# Lecture Notes: A Minibinder Against the Integron Gene Cassette Protein

The target is the integron gene cassette protein, from Bacteria.

Target sequence: MRHLGKLRHTMSPKQDRYVLRLAWYDEEQWQLLCALVPDRGELDDTYEQWQQSARQAVREIESSGRKVERVSVNVLAMSEWCRERRVPLTGSARAEYVAQLTHGPRSGGA

Starting minibinder sequence: QKEREERRKEKRRIIRKFEDPGFVVIVIIEEDEEGDKEIDIYINLSSHEPSEEAMEFLNFLFGGEPSEEEFEEFLERFERRR

Every structure and every binding outcome in these notes was computed, not measured in a laboratory.

## 1. L45S

The first candidate changes the starting design, which is the first running best. The mutation is L45S, near the end of the binder's third strand. L45 holds the target's W50 through a backbone H-bond, and its side chain makes no listed contact.

The L45S variant is predicted to keep the affinity of the running best, which stays as it was. S45 makes the same backbone H-bond to W50. Since the backbone does the work here, swapping a greasy side chain for a small polar one probably costs little.

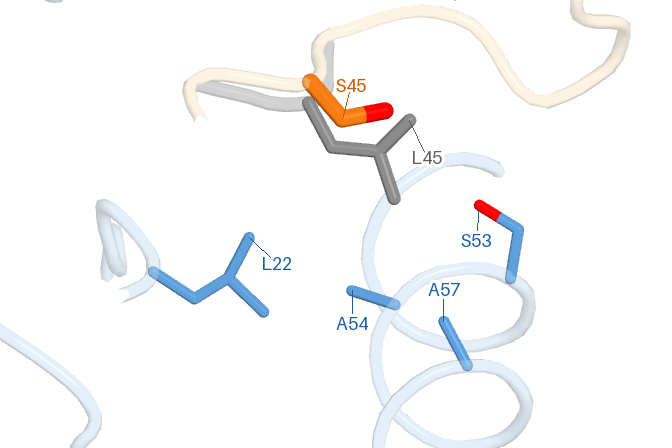
Close-up of L45S, with the old side chain in gray, the new one in orange and the target's L22, S53, A54 and A57 in blue. The close-ups each come from a single predicted structure, whose polar contacts are dashed; the discussion ignores those that don't recur across predictions.

## 2. V24L + E38D

This candidate carries two mutations. V24, on the binder's second strand, rests against the target's G91, S92 and A95. E38, on the third strand, makes only light contact with the target's R17.

The modelled interface with the target after V24L + E38D is plausibly less stable, so neither mutation is kept. The new pose is too uncertain to read contacts from. The larger leucine may fit poorly against such small target residues, but the pair was tested together, and the loss can't be assigned to either one.

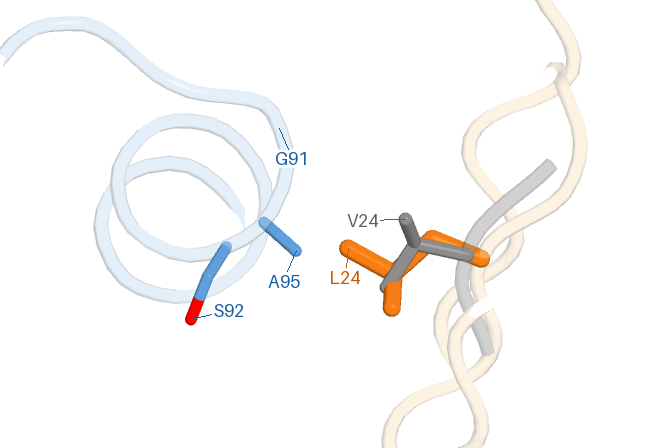
Close-up of V24L, with the old side chain in gray, the new one in orange and the target's G91, S92 and A95 in blue.

## 3. E65S

E65 sits in a loop of the binder, where it lightly touches the target's Y18 and R66. The mutation E65S replaces a charged side chain with a short neutral one.

Within the binder, the E65S change does not alter its predicted affinity for the target, and the running best is unchanged. S65 touches the same two residues just as lightly. The negative charge probably adds little in this setting.

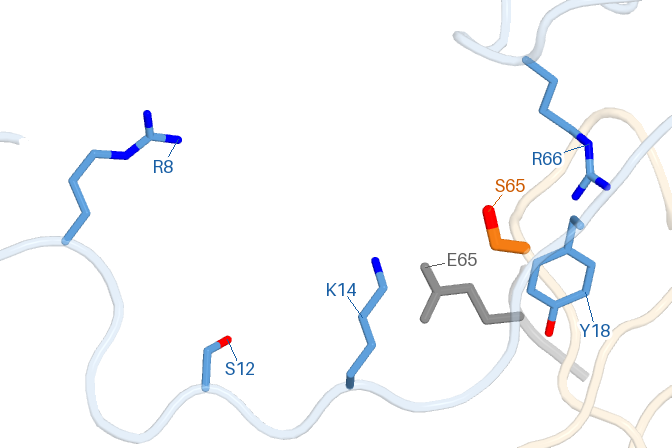
Close-up of E65S, with the old side chain in gray, the new one in orange and the target's R8, S12, K14, Y18 and R66 in blue.

## 4. E68Y

E68 lies on the binder's third helix and has no steady contact with the target. The mutation E68Y puts a large aromatic side chain in its place.

With E68Y, the overall complex seems far more tightly bound in the predictions, and the mutation is carried forward. Y68 itself only grazes the target's D16 and Y18. Elsewhere, the binder's K37 now lies against D16, and its F62 trades L20 for A57 and E60. Removing a negative charge near D16 probably helps, though such light contacts don't fully explain so large a gain.

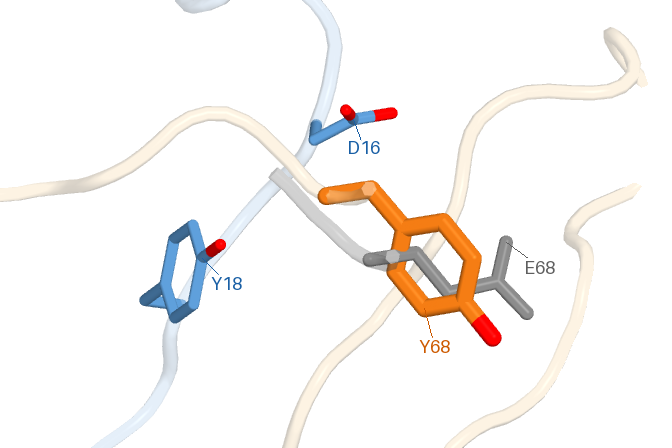
Close-up of E68Y, the old binder laid onto the new pose, with the old side chain in gray, the new one in orange and the target's D16 and Y18 in blue.

## 5. D36E

D36 is on the binder's third strand. It rests against the target's Q15, with its negative charge close to that of the target's D16. The mutation D36E keeps the charge and lengthens the side chain.

When D36E is introduced into the running best, predicted binding to the target is greatly weakened, and D36 stays. E36 leaves Q15 and only skims S12 and R17. Next to it, the binder's K37 loses its contacts with D16 and its backbone pairing with R17. A longer acid probably disturbs this edge while doing nothing to relieve the clash of charges.

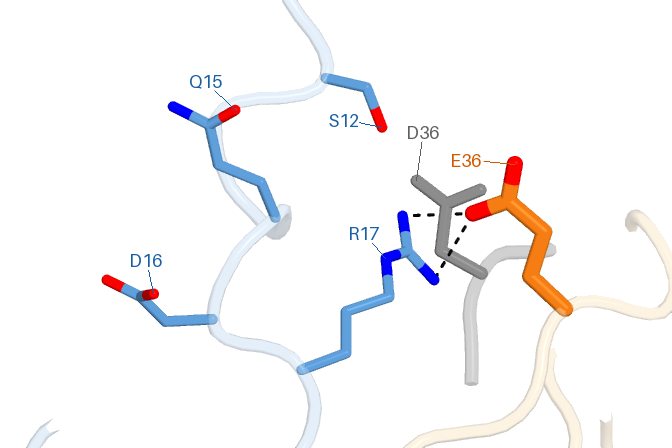
Close-up of D36E, with the old side chain in gray, the new one in orange and the target's S12, Q15, D16 and R17 in blue.

## 6. P21G

P21 sits in the loop between the binder's first two strands, against the target's E42. The mutation P21G removes the side chain.

In the P21G variant, predicted recognition of the target is far poorer, so P21 remains. G21 barely reaches E42. New contacts do appear elsewhere, including an H-bond from the binder's N44 to the target's Y25, but they don't make up for the change. Glycine is much more flexible than proline, so the loop may be held less firmly.

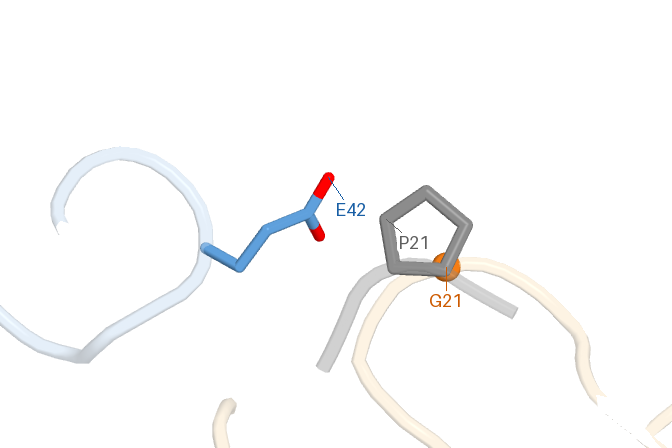
Close-up of P21G, with the old side chain in gray, the new one in orange and the target's E42 in blue.

## 7. L45K

Position 45 returns with the mutation L45K. As before, L45 offers the target's W50 a backbone H-bond.

The L45K variant is predicted to lose affinity for the target, and L45 is retained. K45 keeps the backbone H-bond and adds another to the target's S53, while the binder's E65 loses its contact with Y18. Serine was tolerated here, so polarity alone is not the problem. The likelier cost is burying a positive charge near greasy target residues such as L22 and A54.

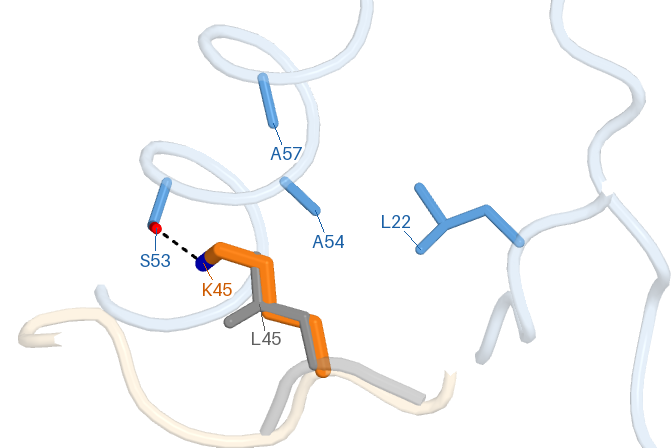
Close-up of L45K, with the old side chain in gray, the new one in orange and the target's L22, S53, A54 and A57 in blue.

## 8. D36S + K37R

Two neighbors on the binder's third strand change together. D36 rests against the target's Q15, with its charge near that of D16. K37 lies against D16, makes a backbone H-bond to it and pairs with R17 through the backbone.

The modelled interface with the target after D36S + K37R is plausibly more stable, and both mutations are carried forward. S36 makes an H-bond to the backbone of Q15. R37 forms a salt bridge with D16 and pairs with both Q15 and R17. Exchanging a repelling charge for a neutral side chain beside an attracting one probably suits acidic D16, but the two effects were not separated.

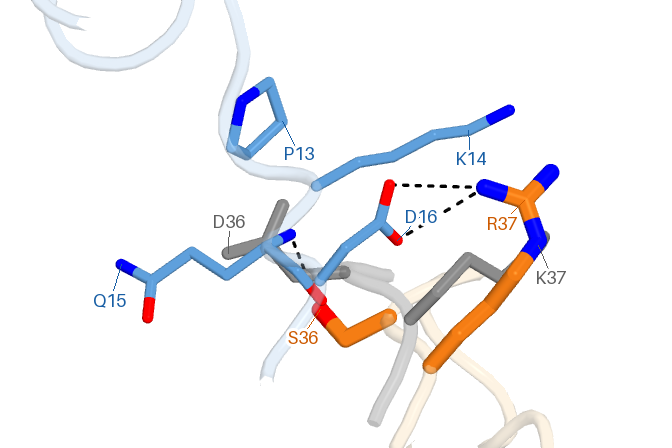
Close-up of D36S and K37R, with the old side chains in gray, the new ones in orange and the target's P13, K14, Q15 and D16 in blue.

## 9. I28M + L45P

I28, on the binder's second strand, rests against the target's H103. L45 makes its usual backbone H-bond to W50. This candidate carries both I28M and L45P.

Within the binder, the I28M + L45P change sharply decreases its predicted affinity for the target, and neither is kept. M28 moves from H103 to A99. P45 keeps the H-bond and gains contact with L22 and A54. The whole pose shifts, however, and the binder's P21 loses E42. Proline's rigidity may strain the strand, but the mutations were not tested apart.

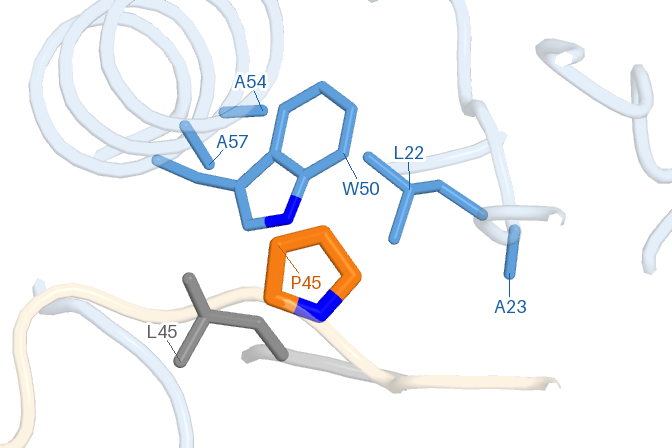
Close-up of L45P, with the old side chain in gray, the new one in orange and the target's L22, A23, W50, A54 and A57 in blue.

## 10. E65D

In the current running best, the loop residue E65 lies against the target's Y18. The mutation E65D keeps the charge but shortens the side chain.

With E65D, the overall complex seems much more loosely bound in the predictions, and E65 stays. D65 gains a salt bridge with the target's R66 and gives up Y18. The contacts don't settle the cause: the still shorter serine was tolerated here, though in an earlier background.

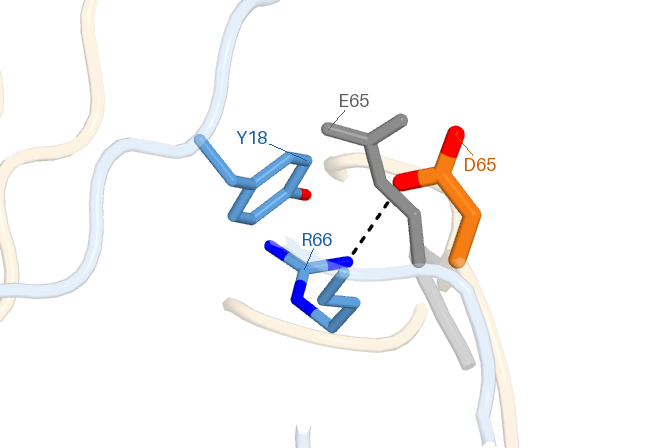
Close-up of E65D, with the old side chain in gray, the new one in orange and the target's Y18 and R66 in blue.

## 11. G22R

G22 is next to P21 in the binder's loop and lightly touches the target's E42. The mutation G22R adds a long, positively charged side chain.

When G22R is introduced into the running best, predicted binding to the target is weakened, and G22 is kept. This happens even though R22 forms a salt bridge with E42. Glycine allows backbone shapes that other residues resist, so the loop may pay more than the new bridge returns.

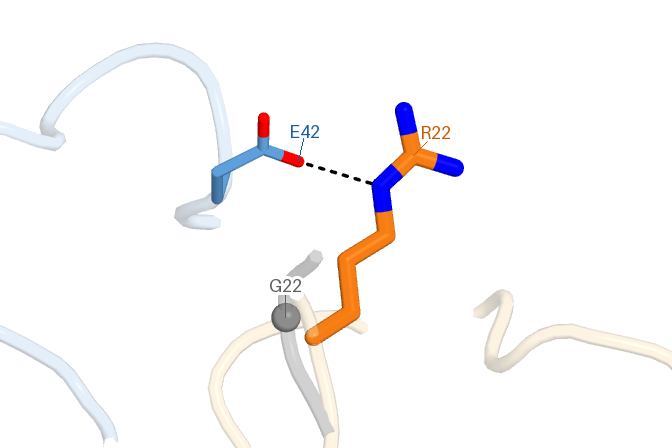
Close-up of G22R, with the old side chain in gray, the new one in orange and the target's E42 in blue.

## 12. Y42R

Y42, on the binder's third strand, makes H-bonds to the target's R21 and T102 and lies against R21, V98 and A99. The mutation is Y42R.

In the Y42R variant, predicted recognition of the target is intact, and the running best stands. R42 sits close to R21, a like charge, but makes H-bonds to T102, H103 and the backbone of A99. These new bonds probably offset the repulsion and the lost aromatic contact.

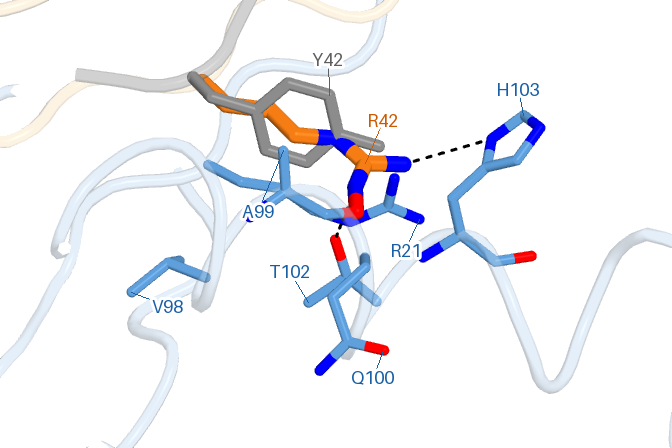
Close-up of Y42R, with the old side chain in gray, the new one in orange and the target's R21, V98, A99, Q100, T102 and H103 in blue.

## 13. V24E + F71Y

V24 again rests against the target's G91, S92 and A95. F71, on the binder's third helix, lies against the target's Y18. The mutations are V24E and F71Y.

The V24E + F71Y variant is predicted to lose a great deal of affinity for the target, and both original residues stay. E24 keeps only G91 and sits near E42, another negative charge. Y71 has no steady contact. The repulsion at E42 is a plausible cause, but F71Y may share the blame.

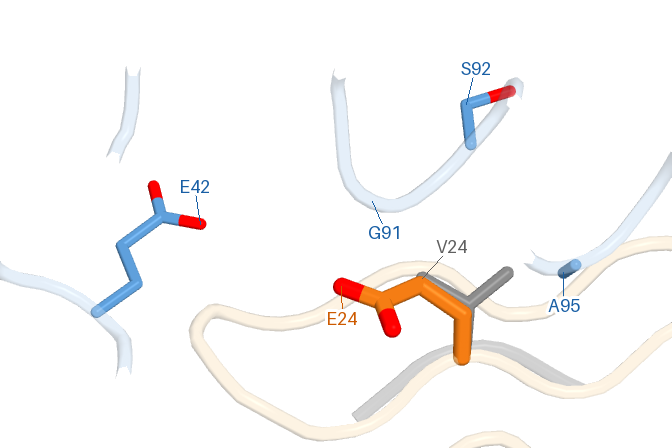
Close-up of V24E, with the old side chain in gray, the new one in orange and the target's E42, G91, S92 and A95 in blue.

## 14. G35Y

G35 begins the binder's third strand, just touching the target's K14. The mutation G35Y introduces a bulky aromatic ring.

The modelled interface with the target after G35Y is plausibly far less stable, and G35 remains. Y35 adds only a light touch on Q15, while the binder's H48 loses its contacts with Q49. The bulk may disturb the start of the strand, although the contacts don't show this directly.

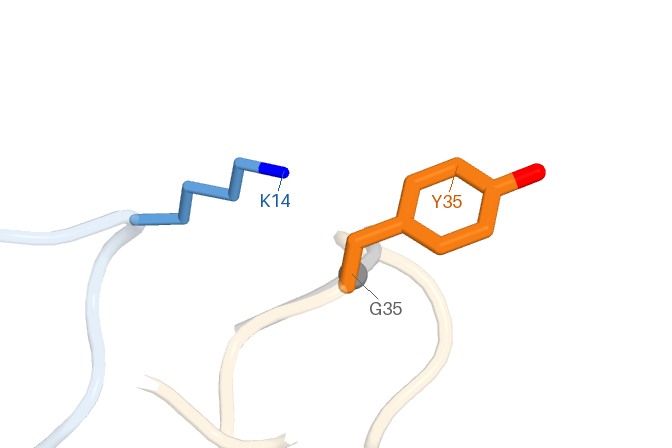
Close-up of G35Y, with the old side chain in gray, the new one in orange and the target's K14 in blue.

## 15. I43H + F62N

I43, on the binder's third strand, rests against the target's L20 and L22 and pairs with R21 and A23 through its backbone. F62, on the second helix, covers A57, E60 and I61. The mutations are I43H and F62N.

Within the binder, the I43H + F62N change strongly decreases its predicted affinity for the target, and neither is kept. H43 loses L20 and the pairing with A23, and N62 reaches only I61. Both mutations put polar groups where greasy ones sat, a likely cost, though their shares are unknown.

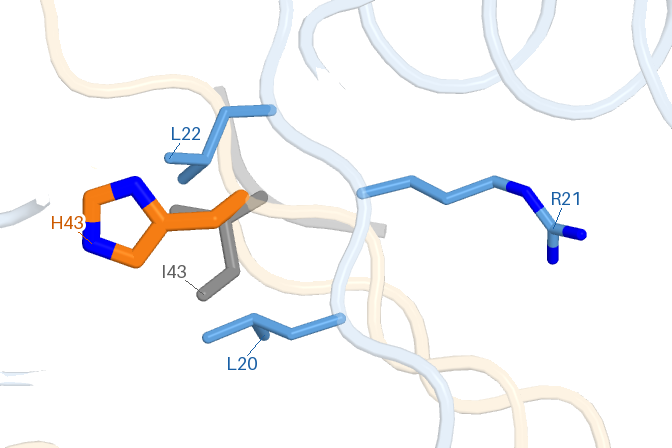
Close-up of I43H, with the old side chain in gray, the new one in orange and the target's L20, R21 and L22 in blue.

## 16. G64S

G64 sits in the binder's loop after the second helix, lightly touching the target's S64 and R66. The mutation G64S adds a small polar side chain.

With G64S, the overall complex seems far more loosely bound in the predictions, and G64 stays. The binder's E65 and P66 both lose their contact with the target's Y18. Even a small side chain may limit the shapes this loop can take.

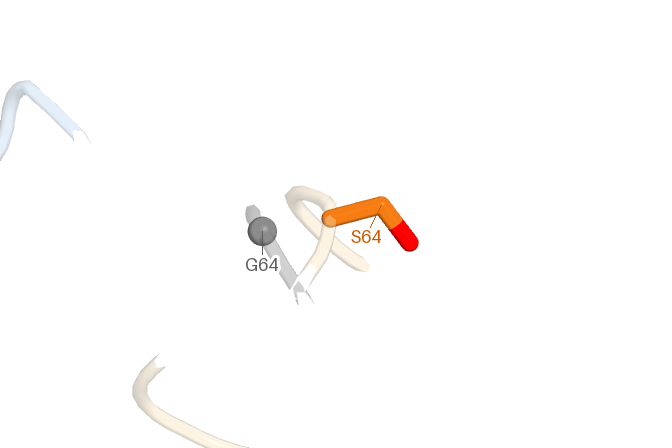
Close-up of G64S, the old binder laid onto the new pose, with the old side chain in gray and the new one in orange; no target residue is close enough to be drawn.

## 17. I41A

I41, in the middle of the binder's third strand, pairs with the target's V19 and R21 through its backbone, and its side chain rests against L20. The mutation I41A trims that side chain.

When I41A is introduced into the running best, predicted binding to the target is greatly weakened, and I41 is kept. A41 preserves the backbone pairing but loses L20. The smaller side chain probably gives up greasy contact that the pairing can't replace.

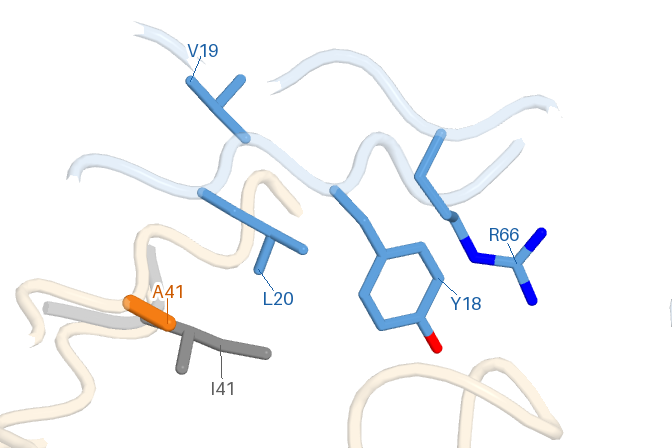
Close-up of I41A, with the old side chain in gray, the new one in orange and the target's Y18, V19, L20 and R66 in blue.

## 18. D40T

D40, on the binder's third strand, forms a salt bridge with the target's R21 and an H-bond to H103. The mutation D40T removes the charge.

In the D40T variant, predicted recognition of the target is better, and the mutation is carried forward. T40 rests against V19 and H103, and the binder's Y42 gains contact with H103, including an H-bond to its backbone. Threonine's methyl group probably suits V19 better than a charged group does, enough to outweigh the lost salt bridge.

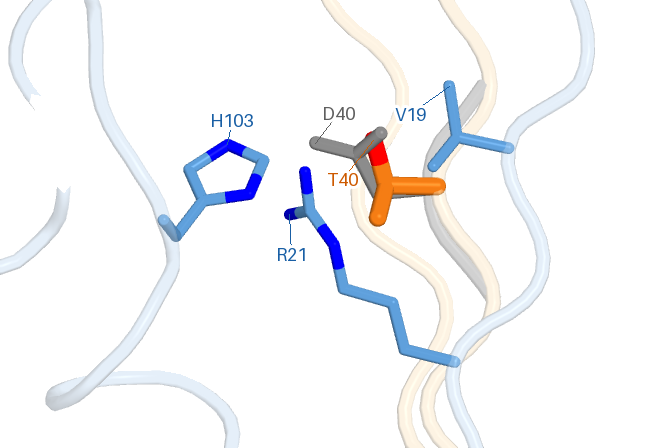
Close-up of D40T, with the old side chain in gray, the new one in orange and the target's V19, R21 and H103 in blue.

## The final design

The overall best is the last running best. It combines E68Y, D36S, K37R and D40T, and it is predicted to bind far better than the starting design.

Final sequence: QKEREERRKEKRRIIRKFEDPGFVVIVIIEEDEEGSREITIYINLSSHEPSEEAMEFLNFLFGGEPSYEEFEEFLERFERRR

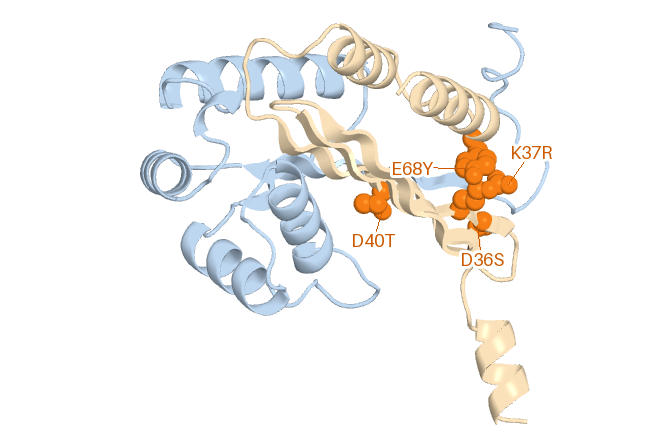
The whole final complex, with the target in pale blue, the binder in pale orange and the side chains that differ from the start as orange spheres.

## What this target wants from a binder

The binder's third strand carries much of the interface, pairing with the target's strand from Q15 to A23. Near acidic D16, the predictions favor a small neutral residue at position 36 and a positive one at 37, tested as a pair, and they disfavor a longer acid at 36. At position 40, threonine is favored over aspartate. Position 41 wants a full-sized greasy side chain. Position 42 accepts tyrosine or arginine. Position 45 accepts leucine or serine but not lysine.

On the helices, tyrosine at 68 is strongly favored over glutamate. Greasy residues at 43 and 62 look worth keeping, although they were only changed together. V24, facing small target residues, also looks worth keeping, but both of its replacements came with a second mutation.

In the loops, the predictions favor keeping P21, G22 and G64, as well as G35 at the start of the third strand. Position 65 tolerated serine in one background and rejected aspartate in another, so it deserves caution. The broader lesson is that a new salt bridge or H-bond is not enough by itself: G22R, L45K and E65D each gained one and were still predicted to bind less well.